Scientist: The target is acyl carrier protein from Mycolicibacterium fluoranthenivorans.

Target sequence: MSDTVKGMTATREEVLLAVRELIAERLEIPLAEVPPEAPLFELSGMDSLKLMHGMLLVEQRFGVTVDTNKAITVQTVQDLADLLLSSMEDN

Starting minibinder: MSEEEFAREVKKLAEEDFDDAVDFILENVDEVMAIEDDYEFKVQAFILMREIFKILDEAVEKDPEKEEKVDKLYEKLRKKLDKRWSKIR

Predicted complex (target, then binder):
Amino acid sequence: MSDTVKGMTATREEVLLAVRELIAERLEIPLAEVPPEAPLFELSGMDSLKLMHGMLLVEQRFGVTVDTNKAITVQTVQDLADLLLSSMEDN
Amino acid sequence: MSEEEFAREVKKLAEEDFDDAVDFILENVDEVMAIEDDYEFKVQAFILMREIFKILDEAVEKDPEKEEKVDKLYEKLRKKLDKRWSKIR
């Protein structure tokens, strides 16, 4: 879902929730099983392919393209949300 | 080869024989898997896989009969990624 969201007005909490919801939907697990501190690879059903595919889906949802050099350093759900927030602010 | 050139060639091959498109995708993935530097591997894998996902998701959306072949390709890609990614420090 691509829309014209003001990146500078999105809150960290709003971005974090959206990321958690996308991950939970993608992995078909409850939202409660996707806490901000969770390492992405420890989430039930996550693997390298799903992570990379999930990243594309997140980019499409928020209408951004994250810096690949930063994307490969992401470890937790919160890290991913923070990367997206920074990418939106750079727009 | 640029992402746009890659996408164009995959589309061209798929119009003739989807299995040829699959082979082309796998050849390009194998080239990335062979990258020895872990940092460069991660970067190039992310770039290439982003394009592959776009192409394959669109292909299934337009022609649901391709879903089985695309699922099989994704499984091959997953195995290659998991194998190479497991070697990263």

Colleague: The structures and effects discussed here are computed, not measured, and real binding may differ.

Scientist: What do F46Y in binder helix 3 and R78V in helix 4 do?

Colleague: The candidate ranks better and becomes the reference. Tyr46 keeps the phenylalanine's contacts with target Met52, Met55, Thr68 and Ala71 and adds Ile72, while Val78, like the arginine, touches target Asp47 and Leu49. Binder Lys42 gains a hydrogen bond to the target's Ile72 backbone. Either change could be responsible.

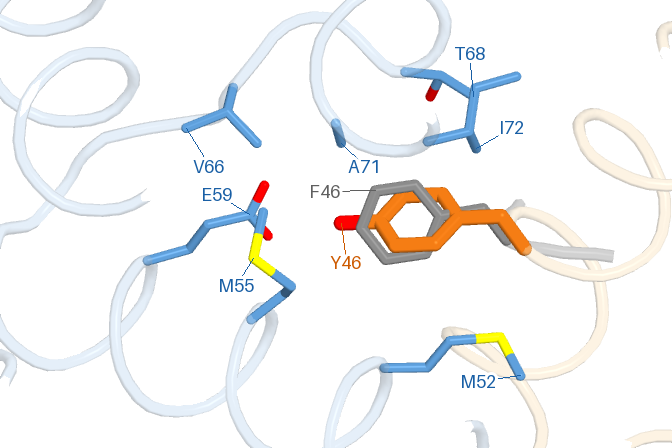
F46Y with the old side chain gray, the new one orange and target residues, including Met52, Met55 and Ile72, blue. Only one of the repeated predictions is pictured each time, with dashes for its possible hydrogen bonds; only those that persist from model to model count as bonds in the text.

Scientist: What about K42M in helix 3?

Colleague: The predicted effect is negative, so we keep lysine. Methionine still touches target Ile72 but has no amino group to donate to its backbone, and losing that hydrogen bond probably explains the cost.

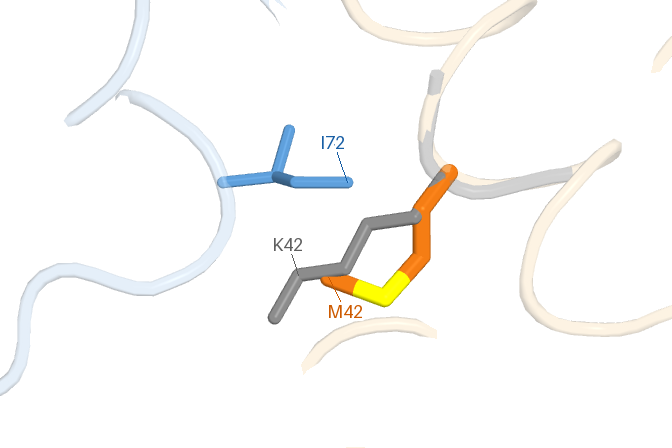
K42M beside target Ile72.

Scientist: And Y39H in helix 3 with D82W in helix 4?

Colleague: That ranks far worse, and the reference stays. His39 keeps the hydrogen bond to target Asn69 but loses Ile72. Trp82 lies against target Phe41, Asp47 and Ser48, without the aspartate's hydrogen bonds to the Ser48 side chain and backbone. Those may matter more than relieving the repulsion from Asp47, though the changes are not separated.

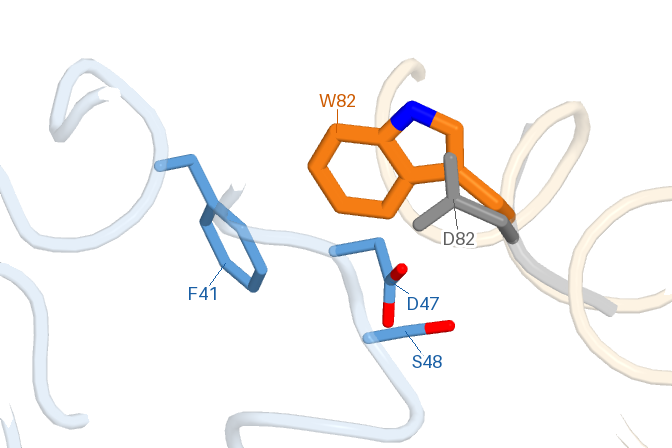
D82W with target Phe41, Asp47 and Ser48.

Scientist: Suppose we combine Y46F with F53Y, both in helix 3?

Colleague: The modelled interface deteriorates sharply, so neither is kept. Phe46 touches target Leu56 but loses Ile72, and binder Lys42 loses its backbone bond. Tyr53 leaves target Leu49, Met52 and His53 for Leu57 and Gln60, perhaps because a hydroxyl suits that largely nonpolar patch poorly.

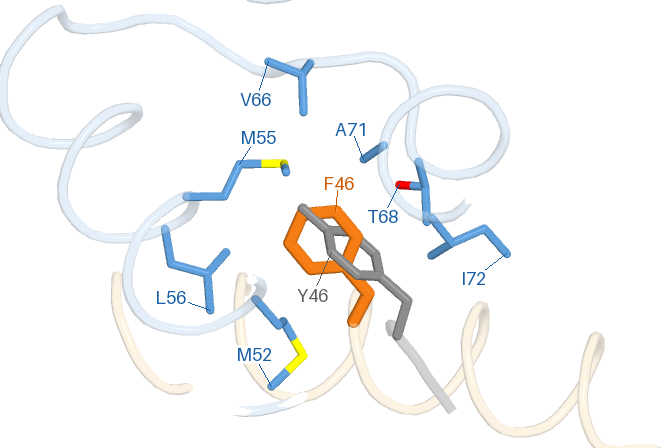
Y46F among target Met52, Met55, Leu56 and Ile72.

Scientist: How do Y74W, L81F and W85F in helix 4 fare?

Colleague: This candidate is expected to be a much weaker binder and is dropped. Trp74 gains contact with target Leu49 and His53, and Phe81 adds Met52. But Phe85 retains only target Ser48, where tryptophan also covered Met52 and Ile72. The smaller ring may leave a gap that the added bulk elsewhere cannot offset.

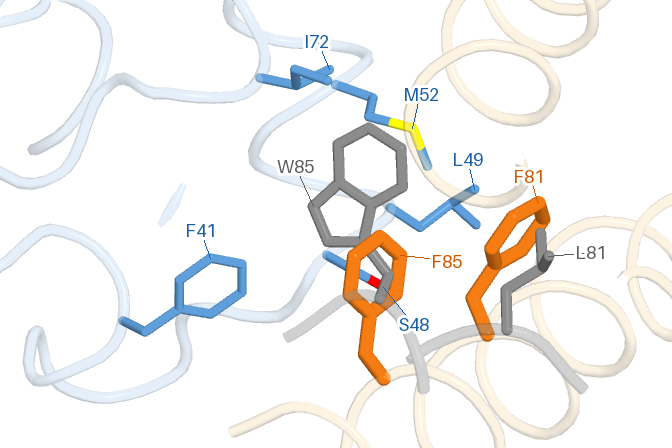
W85F and L81F near target Ser48, Leu49, Met52 and Ile72.

Scientist: What happens with S86R in helix 4?

Colleague: The modelled interface improves, and Arg86 joins the reference. Both serine and arginine touch target Phe41, so the contacts alone don't explain it. Arginine's long chain and flat, charged tip may suit the aromatic ring better.

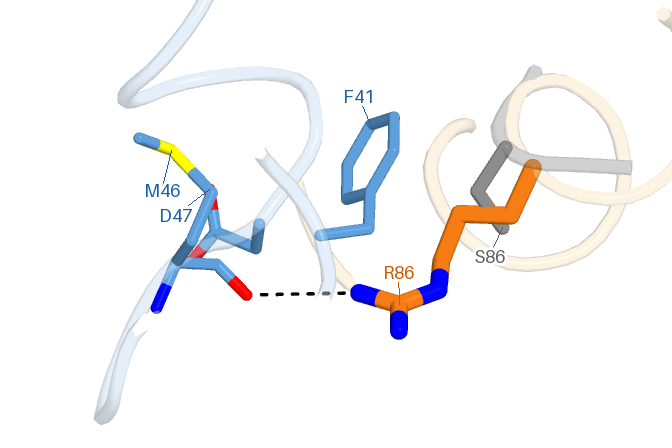
S86R near target Phe41, Met46 and Asp47.

Scientist: And R50F in helix 3 with Y74F in helix 4?

Colleague: The predicted effect is strongly negative, leaving the reference in place. Phe50 rests against target Met55, Leu56 and Glu59 but gives up the salt bridge to Glu59. Leaving that carboxylate without its polar partner is a plausible cost. Position 74 only grazes the target either way, though its share is unknown.

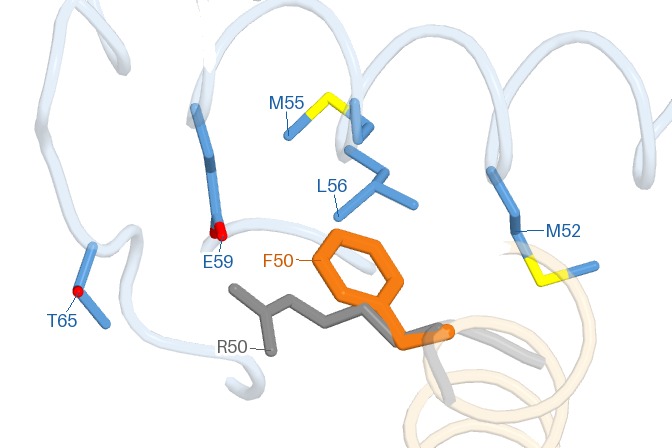
R50F beside target Met55, Leu56 and Glu59.

Scientist: What does R86H do?

Colleague: It ranks far worse, so arginine stays. Histidine still touches target Phe41, but binder Lys42 loses its bond to the target's Ile72 backbone. Arginine's reach or charge may help seat the binder, although the local contacts don't account for so large a drop.

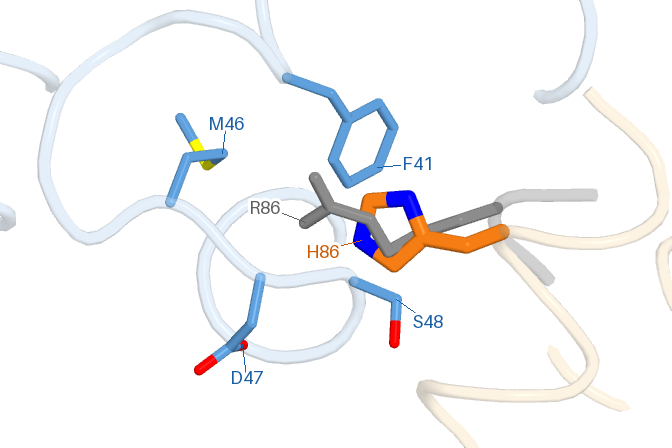
R86H near target Phe41, Asp47 and Ser48.

Scientist: What about F53S?

Colleague: We expect a weaker binder and retain phenylalanine. Serine touches only target His53, losing Leu49 and Met52. As with tyrosine here, those nonpolar side chains lose a ring that probably shields them from water.

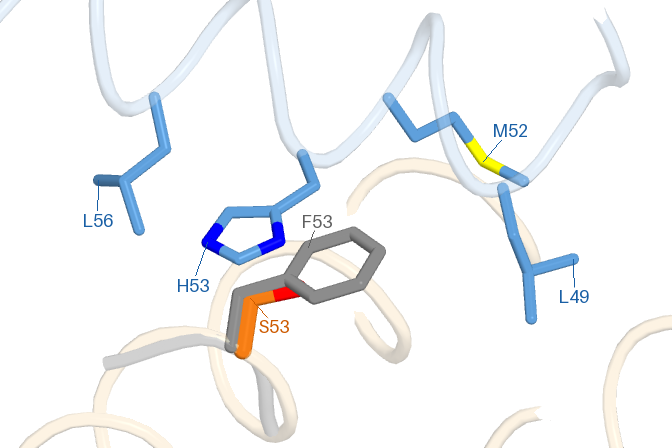
F53S facing target Leu49, Met52 and His53.

Scientist: And I47E in helix 3?

Colleague: The ranking is essentially unchanged, so it isn't adopted. Isoleucine only brushes target Thr68, whereas glutamate contacts it and forms a hydrogen bond. That bond may merely replace one with water.

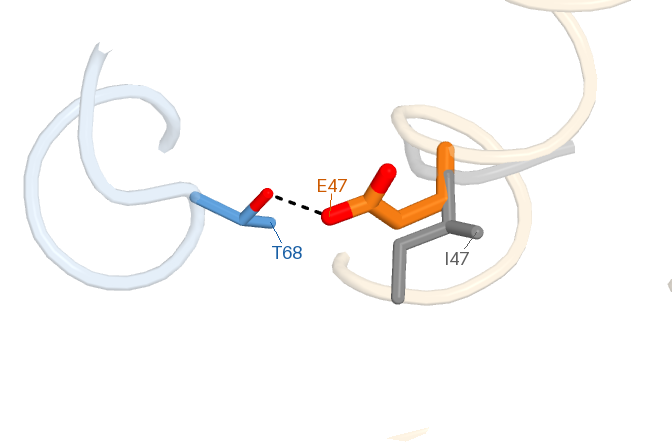
I47E beside target Thr68.

Scientist: How about V22A in helix 2 with L77M in helix 4?

Colleague: The predicted effect is neutral, and the reference stands. Position 22 has no steady target contact either way. Met77 meets target Leu49 as leucine does, so either nonpolar side chain seems adequate.

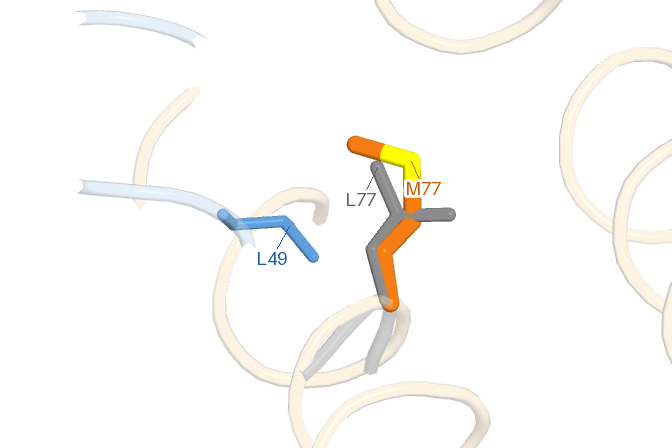
L77M against target Leu49.

Scientist: What of Y46F, R50Q and W85R together?

Colleague: That ranks far worse and is discarded. The candidate has no reliably predicted placement, so its contacts are unknown. It alters both rings covering target Met52 and Ile72 and removes the charge paired with target Glu59, possibly disturbing too many supports at once.

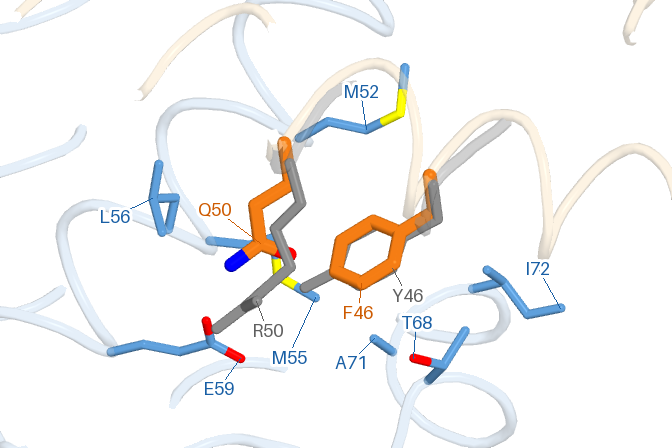
Y46F and R50Q laid onto the reference pose, near target Met52, Glu59 and Ile72.

Scientist: And Y39H and D57N in helix 3, with D82E?

Colleague: The modelled interface deteriorates greatly, and none is carried forward. The binder shifts: His39 loses the hydrogen bond to target Asn69, and Asn57 bonds to target Gln60 instead of His53. Glu82 touches target Leu49 and loses the Ser48 bonds while remaining near Asp47's like charge. Aspartate's shorter reach may be what fits Ser48.

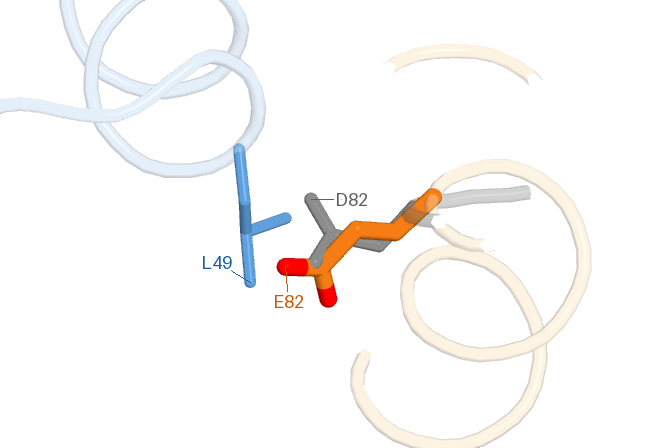
D82E near target Leu49, with the old binder laid onto the new pose.

Scientist: What about Y39H with K11R in helix 1?

Colleague: It ranks about the same, so the reference holds. Position 11 makes no steady target contact before or after. His39 loses target Ile72 but keeps the Asn69 bond. That suggests the changes at 82 or 57 matter more in the earlier His39 candidates.

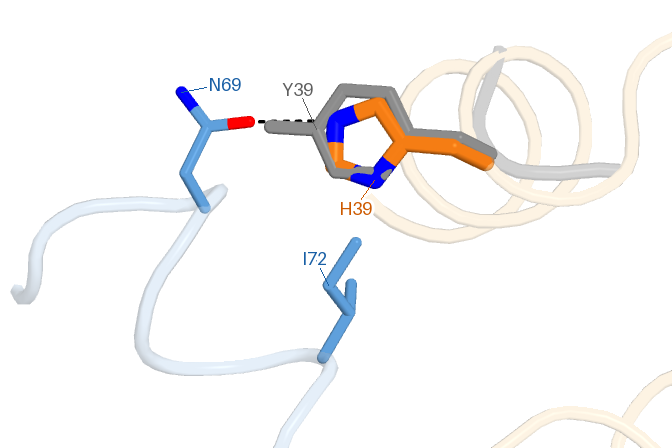
Y39H beside target Asn69 and Ile72.

Scientist: And R89Q, at the binder's tail?

Colleague: The modelled interface holds steady, and we keep arginine. Both side chains only skim target Gln75, so charge here appears to matter little.

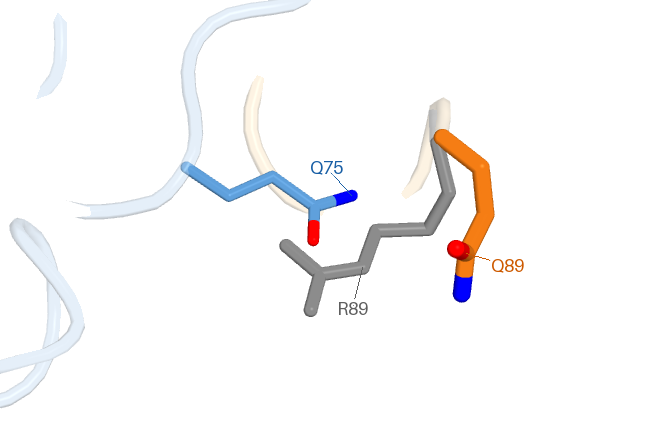
R89Q near target Gln75.

Scientist: What happens with V22A and I47E plus F41W in binder helix 3?

Colleague: This is expected to be a stronger binder, and all three enter the reference. Glu47 rests against target Thr68, and binder Tyr74 settles against target Leu49. Binder positions 22 and 41 make no steady target contact before or after. V22A and I47E each appear in earlier neutral candidates, so Trp41 or the combination may help, but the contacts don't settle it.

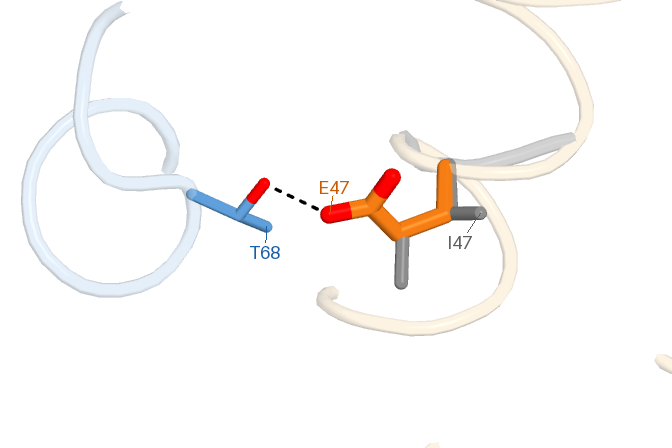
I47E next to target Thr68.

Scientist: How does F53Y fare with D57S?

Colleague: The predicted effect is strongly negative, so both are dropped. Tyr53 hydrogen-bonds to target His53 and touches Leu56 but abandons Leu49 and Met52. Ser57 loses the aspartate's bond to target His53, and binder Leu77 and Leu81 lose target Leu49. The new bond seems poor compensation for so much lost nonpolar contact.

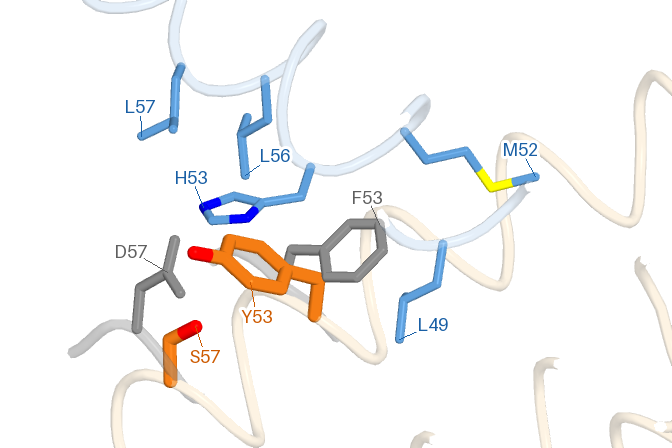
F53Y and D57S near target Leu49, Met52, His53 and Leu56.

Scientist: And Y39E and K54H in helix 3, with L81V?

Colleague: The candidate ranks worse, and the reference remains. Glu39 loses target Asn69 and Ile72, and His54 only grazes target Leu56 and Gln60, where lysine lay against Leu56. Val81 keeps target Leu49, but binder Tyr74 loses it. Several small losses may add up.

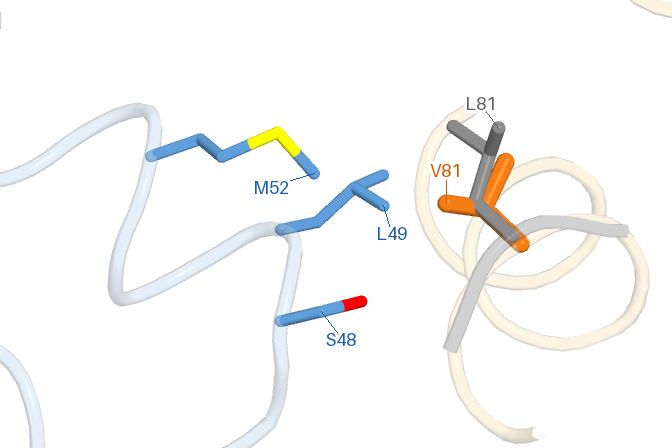
L81V near target Ser48, Leu49 and Met52.

Scientist: What does R50H do?

Colleague: The predicted effect is negligible, so arginine stays. Histidine keeps the contact with target Leu56 and replaces the salt bridge to Glu59 with a hydrogen bond. A polar partner for Glu59 may therefore be enough, which phenylalanine cannot provide.

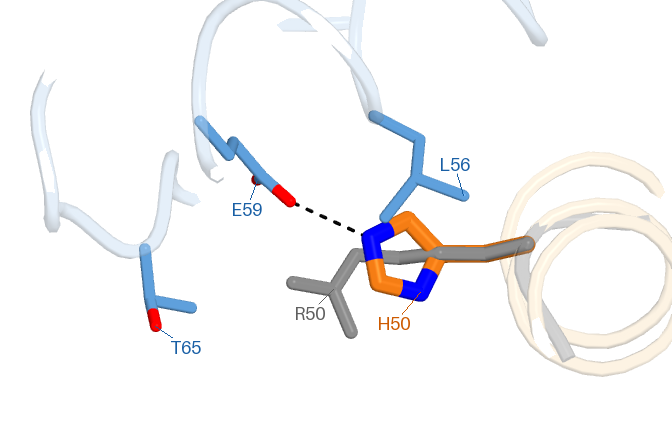
R50H beside target Leu56 and Glu59.

Scientist: Which design is best overall?

Colleague: The reference carrying V22A, F41W, F46Y, I47E, R78V and S86R. It ranks far better than the start, and its interface is confidently predicted.

Final sequence: MSEEEFAREVKKLAEEDFDDAADFILENVDEVMAIEDDYEWKVQAYELMREIFKILDEAVEKDPEKEEKVDKLYEKLVKKLDKRWRKIR

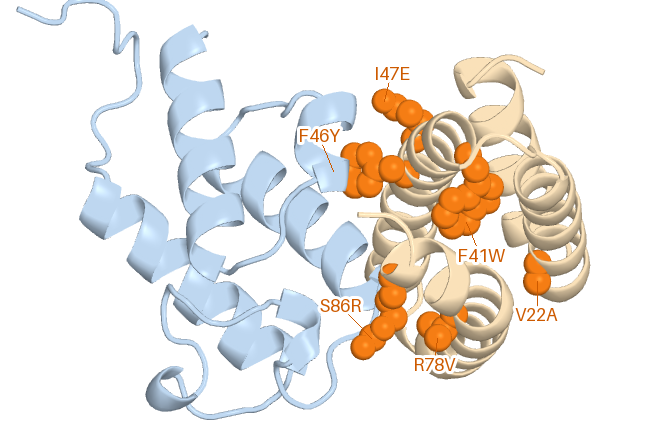
The final complex, with the target pale blue, the binder pale orange and side chains that differ from the start as orange spheres.

Scientist: So what does this target want from a binder?

Colleague: The predictions favor a nonpolar core supplied by binder helices 3 and 4. Binder Tyr46, Phe53 and Trp85 surround target Met52, with Tyr46 and Trp85 also reaching Ile72. Binder Met49, Phe53, Tyr74, Leu77, Val78 and Leu81 cover target Leu49.

Around that core, they favor well-placed polar groups: binder Lys42 for the target's Ile72 backbone, Asp82 for Ser48, Asp57 for His53, arginine or histidine at 50 for Glu59, and tyrosine or histidine at 39 for Asn69. Against target Phe41, arginine at 86 is preferred to serine or histidine.

The clearest changes to avoid are K42M, F53S and R86H, each unfavorable alone. Tyrosine at 53, longer side chains at 82, and replacing Tyr46 or Trp85 also look unfavorable, though that evidence comes from combined changes.